Minibinder against a bacterial DUF4375 domain-containing protein

The starting design is a helical minibinder of 91 residues that lays its third and fourth helices against a bacterial DUF4375 domain-containing protein. Nothing here has been assayed: all structures and effects on binding are model predictions.

Target: MGFMRDIEILWDDLLEAFENPETALAYFLDRETGDIFAVPSDFDDDDFWREMEESEDRFLRIPGFDYDQERLLLHEFIRGLDNASLKGMLLRSFEGKKPYGRLDEILSFYPEEFDRYMAMKEELISDRARRWLEENDLFGAEEEDF

Starting design: QITIDEFREAFQEIAPKGDPETAEELWEVFREIAAKAKALEDADEEGKLELKIEILKIFKKARRKFRRKNGGLPSPEFDELWFEFLIALLQ

Backbone model:
Amino acid sequence: MGFMRDIEILWDDLLEAFENPETALAYFLDRETGDIFAVPSDFDDDDFWREMEESEDRFLRIPGFDYDQERLLLHEFIRGLDNASLKGMLLRSFEGKKPYGRLDEILSFYPEEFDRYMAMKEELISDRARRWLEENDLFGAEEEDF
Amino acid sequence: QITIDEFREAFQEIAPKGDPETAEELWEVFREIAAKAKALEDADEEGKLELKIEILKIFKKARRKFRRKNGGLPSPEFDELWFEFLIALLQ
């Protein structure tokens, strides 16, 4: 006998988790309820973390938008730039370095390019969240065949 | 480790100006979290995990509600105080 699992995941909560820069919090989905929660990454409770690892089929770790993800987005953004001076500046500024802070300062003088960067980031985060749901069989209910 | 009274004093000194309704809702959330944290003393191992996760869910919802009502993030000092308080309660 098959049945359908109805798990409602709030889209805004999921996007928050995928936007997480991974500097302070680790986000999880409770697969049984659809609830999302965050844990301080420096939470000093070895038993808690051990139990979370033992329950990985229930508490799914949500990948955030960490340094590696922002670096990939930045490289794609730079490839699409028409402004050669800005392109050169960004390439030199971010050779193997973290772009945080300095990127915002630079792009504050180029509001149209800043808007494009933010739009690219939003689209990437949304796409990653949808793909993650599909990869973990969370997008749509699945009825088992009889 | 920070107590709920120490948190209240620090909160009053550094919290951003908010409306009184939001401040009252926030204190009610803190009391709920503190009550569940006290229940950890009597829980078995499985119950402790569920209580900690429930506290984390309440904390996330409260932080998000506070952002929405105030049109943005509180100060960095406020966020740091929130996280220190949460960590203290869960340990």
């Amino acid at each position: 006998m098959g049945f359908m699992r109805d798990i409602e995941i709030l889209w805004d909560d999921l996007l928050e988790a995928f936007e997480n820069p991974e500097t302070a919090l680790a986000y999880f989905l409770d697969r049984e309820t659809g609830d999302i929660f965050a844990v301080p990454s420096d939470f000093d409770d070895d038993d808690f973390w051990r139990e979370m690892e033992e329950s990985e089929d229930r508490f799914l770790r949500i990948p955030g938008f960490d340094y590696d993800q922002e670096r990939l987005l930045l490289h794609e953004f730079i490839r699409g730039l028409d402004n050669a001076s800005l392109k050169g500046m960004l390439l030199r500024s971010f050779e193997g370095k973290k772009p945080y802070g300095r990127l915002d300062e630079i792009l504050s003088f180029y509001p149209e390019e800043f808007d494009r960067y933010m739009a690219m980031k939003e689209e990437l985060i949304s796409d990653r969240a949808r793909r993650w749901l599909e990869e973990n069989d969370l997008f749509g209910a699945e009825e088992e065949d009889f | 480790q920070i107590t709920i009274d120490e948190f209240r004093e620090a909160f009053q000194e550094i919290a951003p100006k908010g409306d009184p309704e939001t401040a009252e809702e926030l204190w009610e959330v803190f009391r709920e979290i503190a009550a569940k944290a006290k229940a950890l003393e009597d829980a078995d191992e499985e119950g402790k995990l569920e209580l900690k996760i429930e506290i984390l869910k309440i904390f996330k919802k409260a932080r998000r509600k506070f952002r929405r009502k105030n049109g943005g993030l509180p100060s960095p000092e406020f966020d740091e105080l929130w996280f220190e308080f949460l960590i203290a309660l869960l340990q």

Along helix 3, the binder's Leu49, Ile53 and Leu56 cover a hydrophobic patch formed by target Phe37, Val39, Phe48 and Phe59. Around them, the binder's Lys52, Lys57, Lys60 and Arg64 pair with acidic target residues, and its Glu50 pairs with target Arg58. Helix 4 and the tail rest against target Leu25, Pro40 and Phe43. Each variant is made from the parent, the best design so far, and all substitutions are in the binder.

Following Leu86 to Met, the binder is predicted to bind as strongly as before. Either side chain reaches from helix 4 to target Pro40, so the more flexible methionine seems to add nothing. The parent stays.

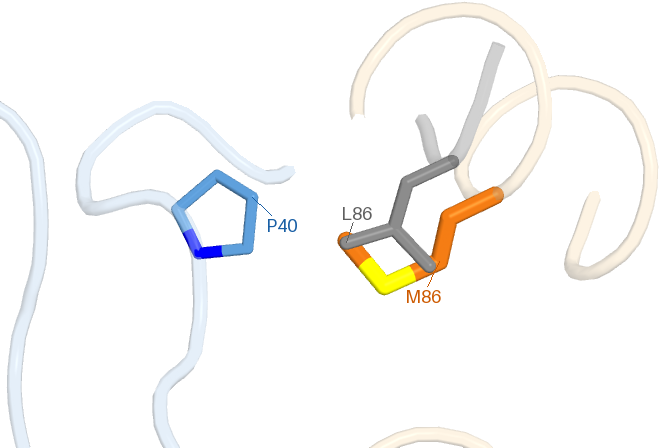
Leu86 to Met beside target Pro40, with the old side chain gray, the new one orange and target residues blue. Throughout, dashed lines are the polar contacts of just the one model drawn; some don't hold up in repeat predictions, and the text doesn't count them.

Relative to the parent, Leu49 to Phe gives a better predicted binder. Leucine touches target Phe48 and Glu51; phenylalanine keeps both and extends to Met52 and Phe59, while the binder's Ile53 also gains contact with target Phe48. The larger ring probably fills this aromatic patch more completely. This variant becomes the parent.

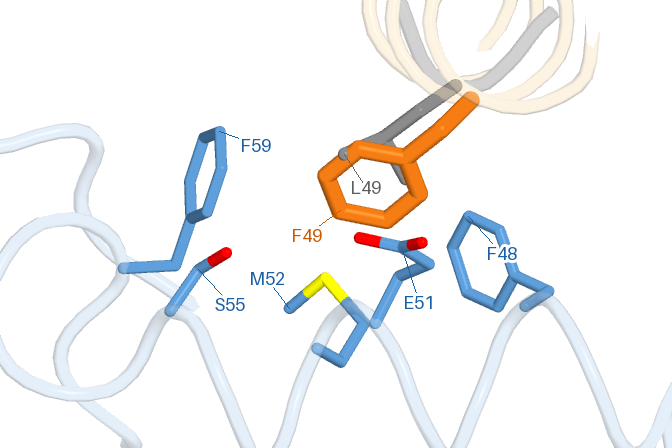
Leu49 to Phe among target Phe48, Glu51, Met52 and Phe59.

Glu45 to Gln with Glu46 to Asp leaves predicted binding as it was. Gln45 removes a negative charge beside target Asp47 and hydrogen-bonds to target Glu51, but Asp46 brings another close to that same glutamate. The effects may cancel, and neither substitution is kept.

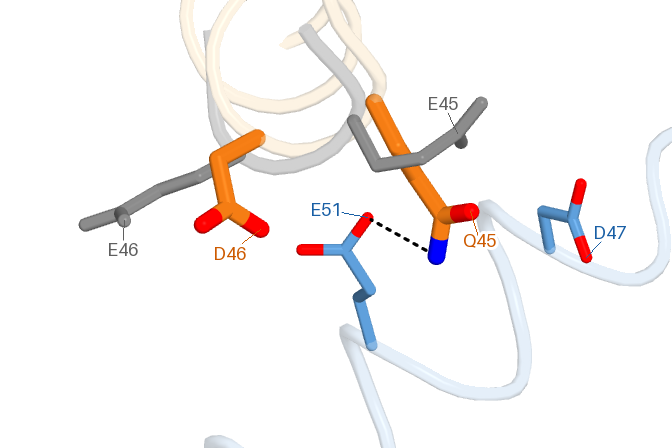
Glu45 to Gln and Glu46 to Asp, with target Asp47 and Glu51.

Applied to the parent, Leu56 to Lys with Leu90 to Phe strongly disfavors binding in the model. Lys56 retains leucine's contacts with target Phe37 and Phe48 and adds Val39 and Phe43, while position 90 still meets target Phe43. The likely cost is burying a charge among hydrophobic side chains, although the two substitutions are not separated.

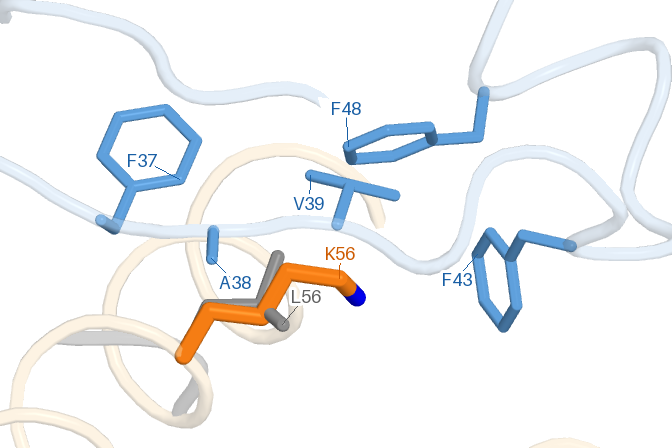
Leu56 to Lys among target Phe37, Val39, Phe43 and Phe48.

The variant with Arg64 to Val and Arg68 to Glu is predicted to be about even with the parent. Valine gives up the salt bridge to target Asp13, and position 68 has no steady contact before or after. That bridge appears dispensable here, perhaps because the binder's Lys60 also serves this acidic patch. The parent is unchanged.

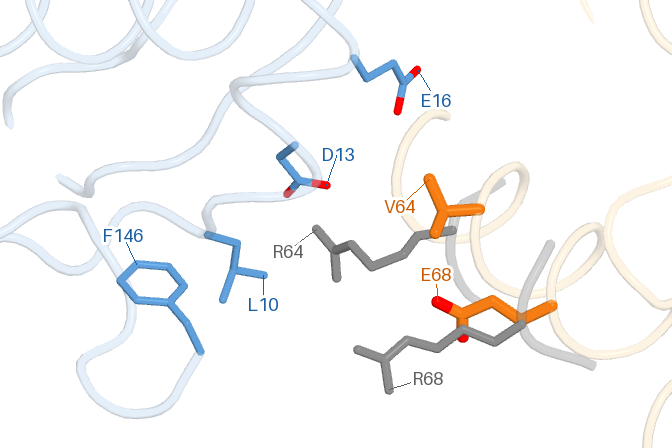
Arg64 to Val and Arg68 to Glu, with target Leu10, Asp13 and Glu16.

After Leu56 to Val and Leu90 to Ala, the binder is expected to bind more weakly. Val56 still touches target Phe37 but no longer reaches Phe48, and Ala90 offers target Phe43 only a methyl group. Both shorten a hydrophobic side chain, so looser packing at either site could be responsible.

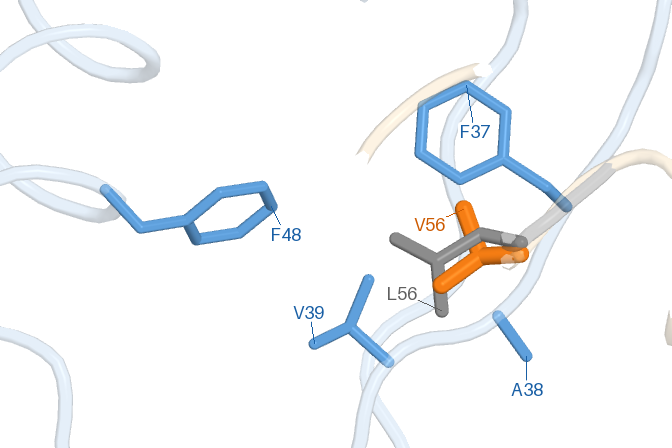
Leu56 to Val, with target Phe37, Val39 and Phe48.

Lys57 to Trp with Ile87 to Leu makes a poorer predicted binder than the parent. Lys57 forms salt bridges with target Asp30 and Asp35 and lies against Phe37, whereas tryptophan only touches Asp35. Leu87 keeps target Pro40 and adds Phe43, so the lost charge pairing is the more plausible cause.

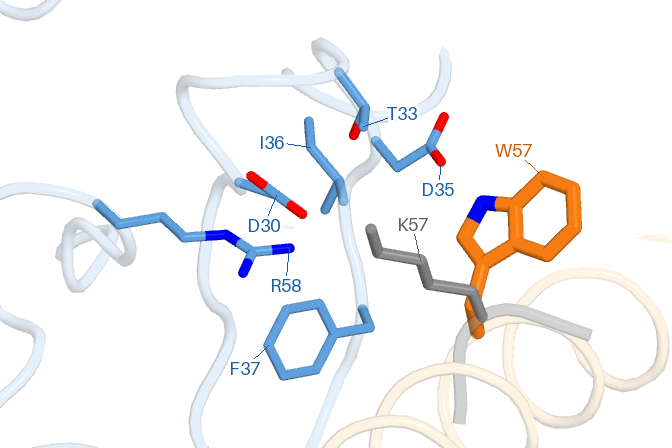
Lys57 to Trp, with target Asp30, Asp35 and Phe37.

Glu45 to Met and Arg68 to Lys together have essentially no effect on computed binding. Methionine replaces the repulsion from target Asp47 with a simple contact, and position 68 remains out of steady reach of the target. Any benefit from removing the charge does not show in this pair, which is not kept.

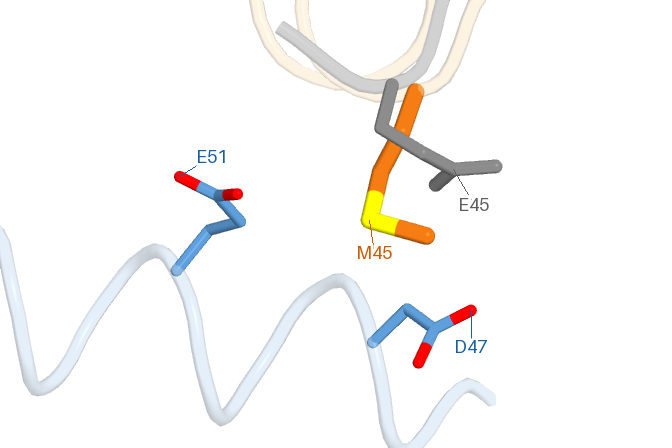
Glu45 to Met, with target Asp47 and Glu51.

On the same parent, Glu50 to Lys with Gln91 to Leu is predicted to be neutral. Lys50 loses the salt bridge to target Arg58, while Leu91 settles against target Phe43 and Asp44, which glutamine only grazes. Either both changes are minor or they offset each other.

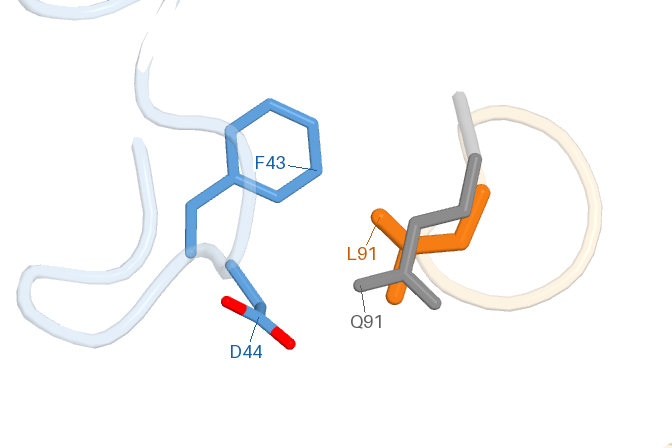
Gln91 to Leu beside target Phe43 and Asp44.

The variant with Phe49 to Leu and Leu90 to Met looks like a step backward in the predictions. Restoring leucine gives up target Met52 and Phe59, and the binder's Ile53 loses target Phe48. Met90 meets target Phe43 as leucine does, so the result is best read as undoing the earlier gain at position 49.

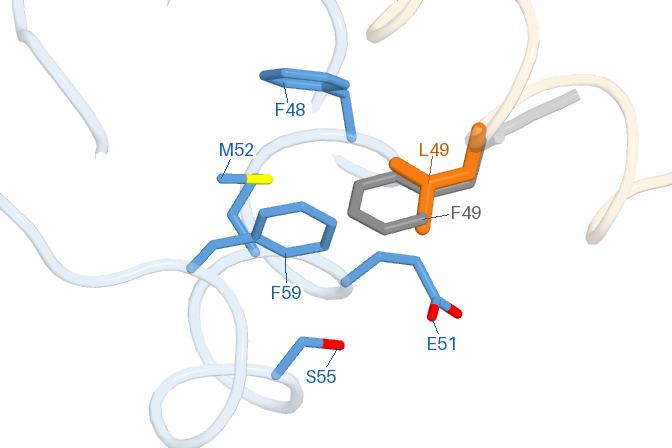
Phe49 to Leu among target Phe48, Glu51, Met52 and Phe59.

Following Glu45 to Gln and Asp79 to Gln, the binder is predicted to bind more strongly. Gln45 rests against target Asp47 without repelling it, and the binder's Arg63 gains a hydrogen bond to target Tyr27. Position 79 has no steady target contact in either form. Shedding negative charge plausibly suits this acidic target, but neither substitution can be credited alone. Both pass into the new parent.

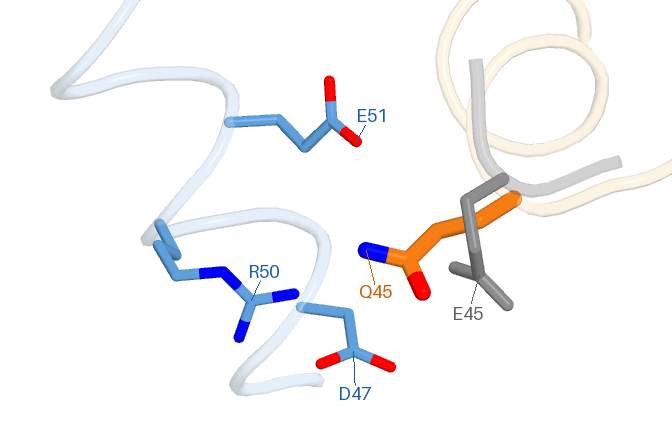
Glu45 to Gln, with target Asp47, Arg50 and Glu51.

Compared with this parent, Lys61 to Arg gives an equivalent predicted binder. The positive charge is conserved and neither side chain holds a contact with the target, so Lys61 stays.

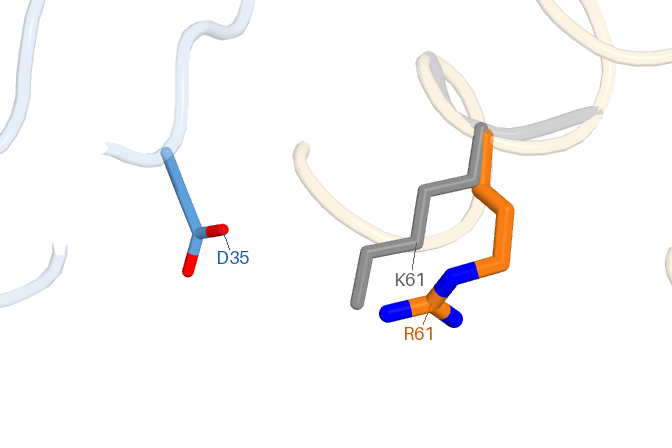
Lys61 to Arg, with target Asp35.

Glu50 to Trp with Arg63 to Ile leaves modelled binding about where it was. Trp50 trades the salt bridge with target Arg58 for packing against Arg58 and Phe59. Ile63 loses the salt bridge to target Glu16 and the hydrogen bond to Tyr27. New packing may compensate for lost polar contacts, and the parent stands.

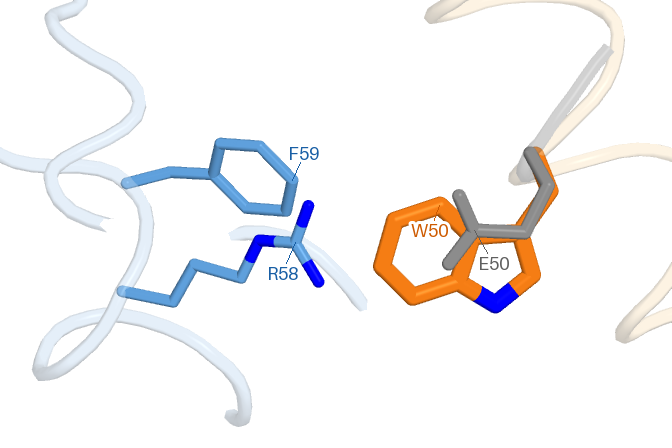
Glu50 to Trp beside target Arg58 and Phe59.

Applied alone, Phe49 to Gln sharply disfavors predicted binding. Glutamine keeps only target Phe48, losing Glu51, Met52 and Phe59, and the binder's Ile53 again parts from target Phe48. A polar amide appears to be a poor replacement for a ring that covers this largely hydrophobic surface.

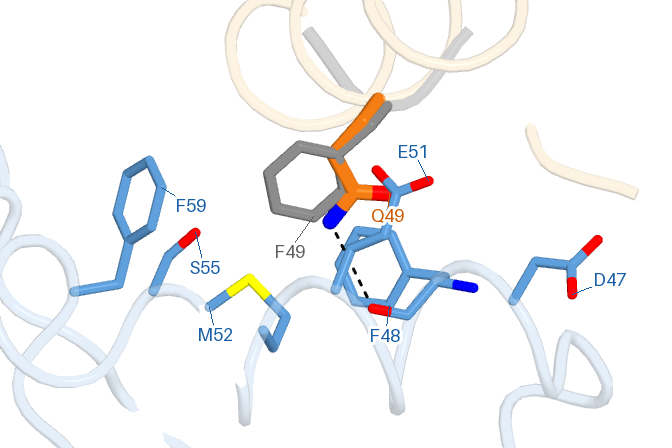
Phe49 to Gln among target Phe48, Glu51, Met52 and Phe59.

The variant with Arg63 to Ala and Leu90 to Trp comes out behind the parent in predicted binding. Alanine cannot reach target Glu16 or Tyr27. Trp90 spreads from target Phe43 to Asp45 and Phe48, but the binder's Leu90 neighbor Ile87 loses target Pro40. Since Arg63 was replaced earlier without a net loss, the bulky tryptophan may share the blame.

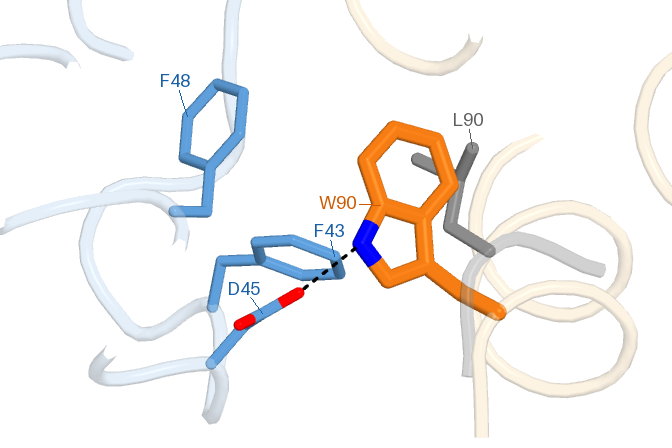
Leu90 to Trp, with target Phe43, Asp45 and Phe48.

With Gln45 to Leu, the binder is expected to bind as strongly as before. Both side chains lie against target Asp47, which suggests that the amide is not itself needed. Gln45 is retained.

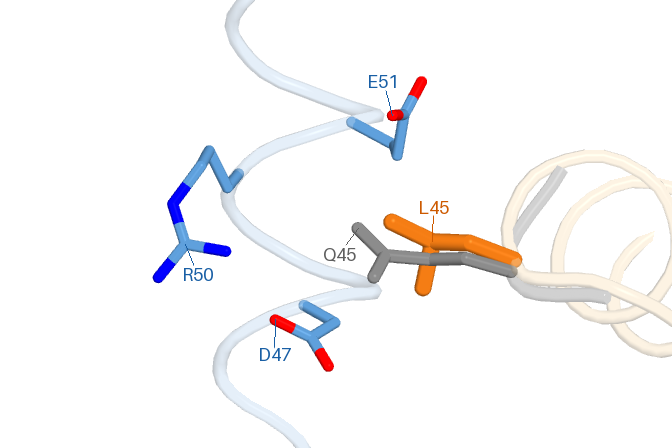
Gln45 to Leu, with target Asp47, Arg50 and Glu51.

Relative to the parent, Ile87 to Leu with Gln91 to Pro makes a better predicted binder. Leu87 touches target Phe43 as well as Pro40, while Pro91 leaves Phe43 and only brushes target Asp45. The binder's Leu73 also comes against target Glu16. Leucine's shape may fit better, or proline may steady the tail. This variant becomes the parent, and it supports the view that Trp57 caused the earlier loss seen alongside Leu87.

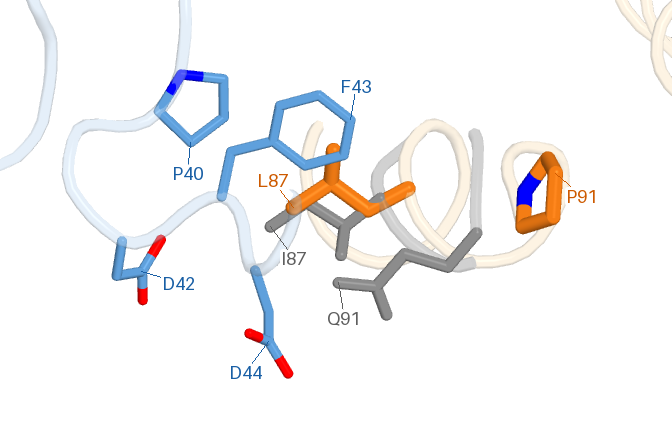
Ile87 to Leu and Gln91 to Pro, with target Pro40, Asp42, Phe43 and Asp44.

Gln45 to Met with Arg64 to Lys greatly reduces predicted binding. Met45 leaves target Asp47 and only grazes Glu51. Lys64 keeps the salt bridge to target Asp13 and adds Asp12, but loses Leu10, and the binder's Arg67 loses its bridges to both aspartates. Earlier parents tolerated Met45 and even Val64, so the contacts do not fully explain the drop, though displacing Arg67 may contribute.

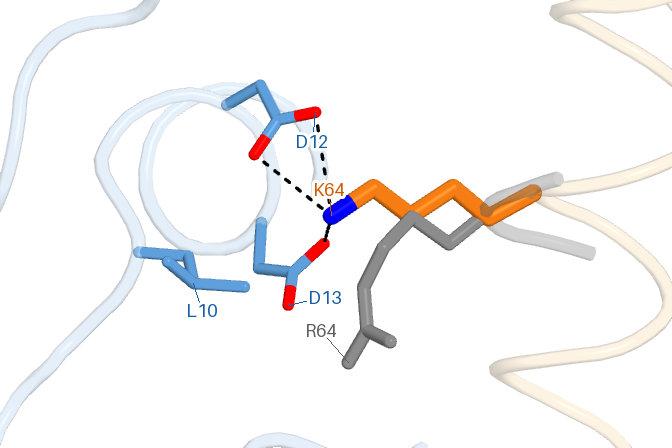
Arg64 to Lys, with target Leu10, Asp12 and Asp13.

Applied to the parent, Arg67 to Asn with Arg68 to Ser strongly disfavors computed binding. In this parent, Arg67 forms salt bridges with target Asp12, Asp13 and Glu16, and Arg68 with Asp12. Neither short, neutral replacement holds any contact, which probably loosens this end of helix 3. Position 68 tolerated changes earlier, pointing toward Arg67, but it was not engaging the target then.

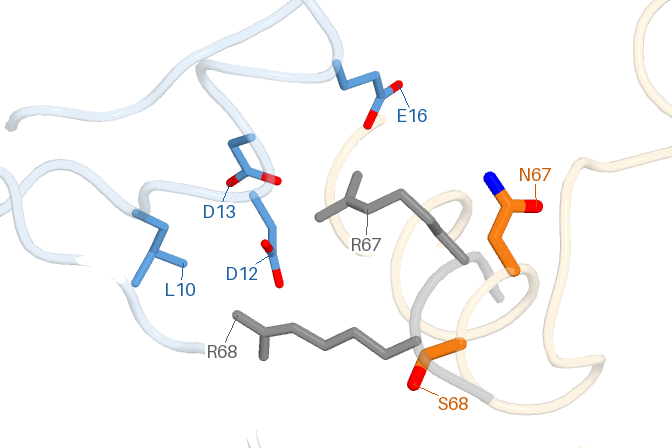
Arg67 to Asn and Arg68 to Ser, with target Asp12, Asp13 and Glu16.

The best design overall carries Glu45 to Gln, Leu49 to Phe, Asp79 to Gln, Ile87 to Leu and Gln91 to Pro. It is predicted to bind far better than the starting design, with a confidently modelled interface.

Final design: QITIDEFREAFQEIAPKGDPETAEELWEVFREIAAKAKALEDADQEGKFELKIEILKIFKKARRKFRRKNGGLPSPEFQELWFEFLLALLP

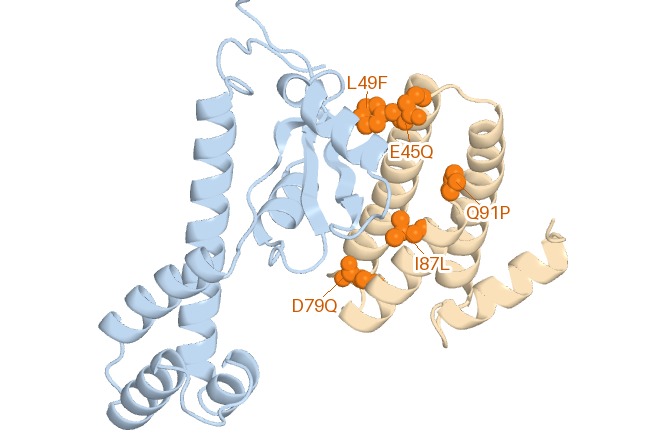
The final complex, with the target pale blue, the binder pale orange and side chains that differ from the start as orange spheres.

Against this target, the predictions favor a hydrophobic center on helix 3. The clearest preference is for phenylalanine at binder position 49, covering target Phe48, Met52 and Phe59, with Ile53 and Leu56 alongside over target Phe37 and Phe48. Leucines at binder positions 87 and 90 extend the packing to target Pro40 and Phe43. Every variant replacing Leu90 fares worse, though each also carries another substitution.

Around that center, the predictions favor long, positive side chains: the binder's Lys57 for target Asp30 and Asp35, and its arginines near the end of helix 3, probably Arg67 above all, for target Asp12, Asp13 and Glu16. Lys52 and Lys60 also form salt bridges but are never varied. Uncharged residues at binder positions 45 and 79 are favored as a pair, while positions 50, 61 and 86 tolerate the changes tried. The changes to avoid are a smaller or polar residue at 49, a charged or shorter one at 56, and loss of the positive charges at 57 or at 67 and 68, even where a replacement still touches the target.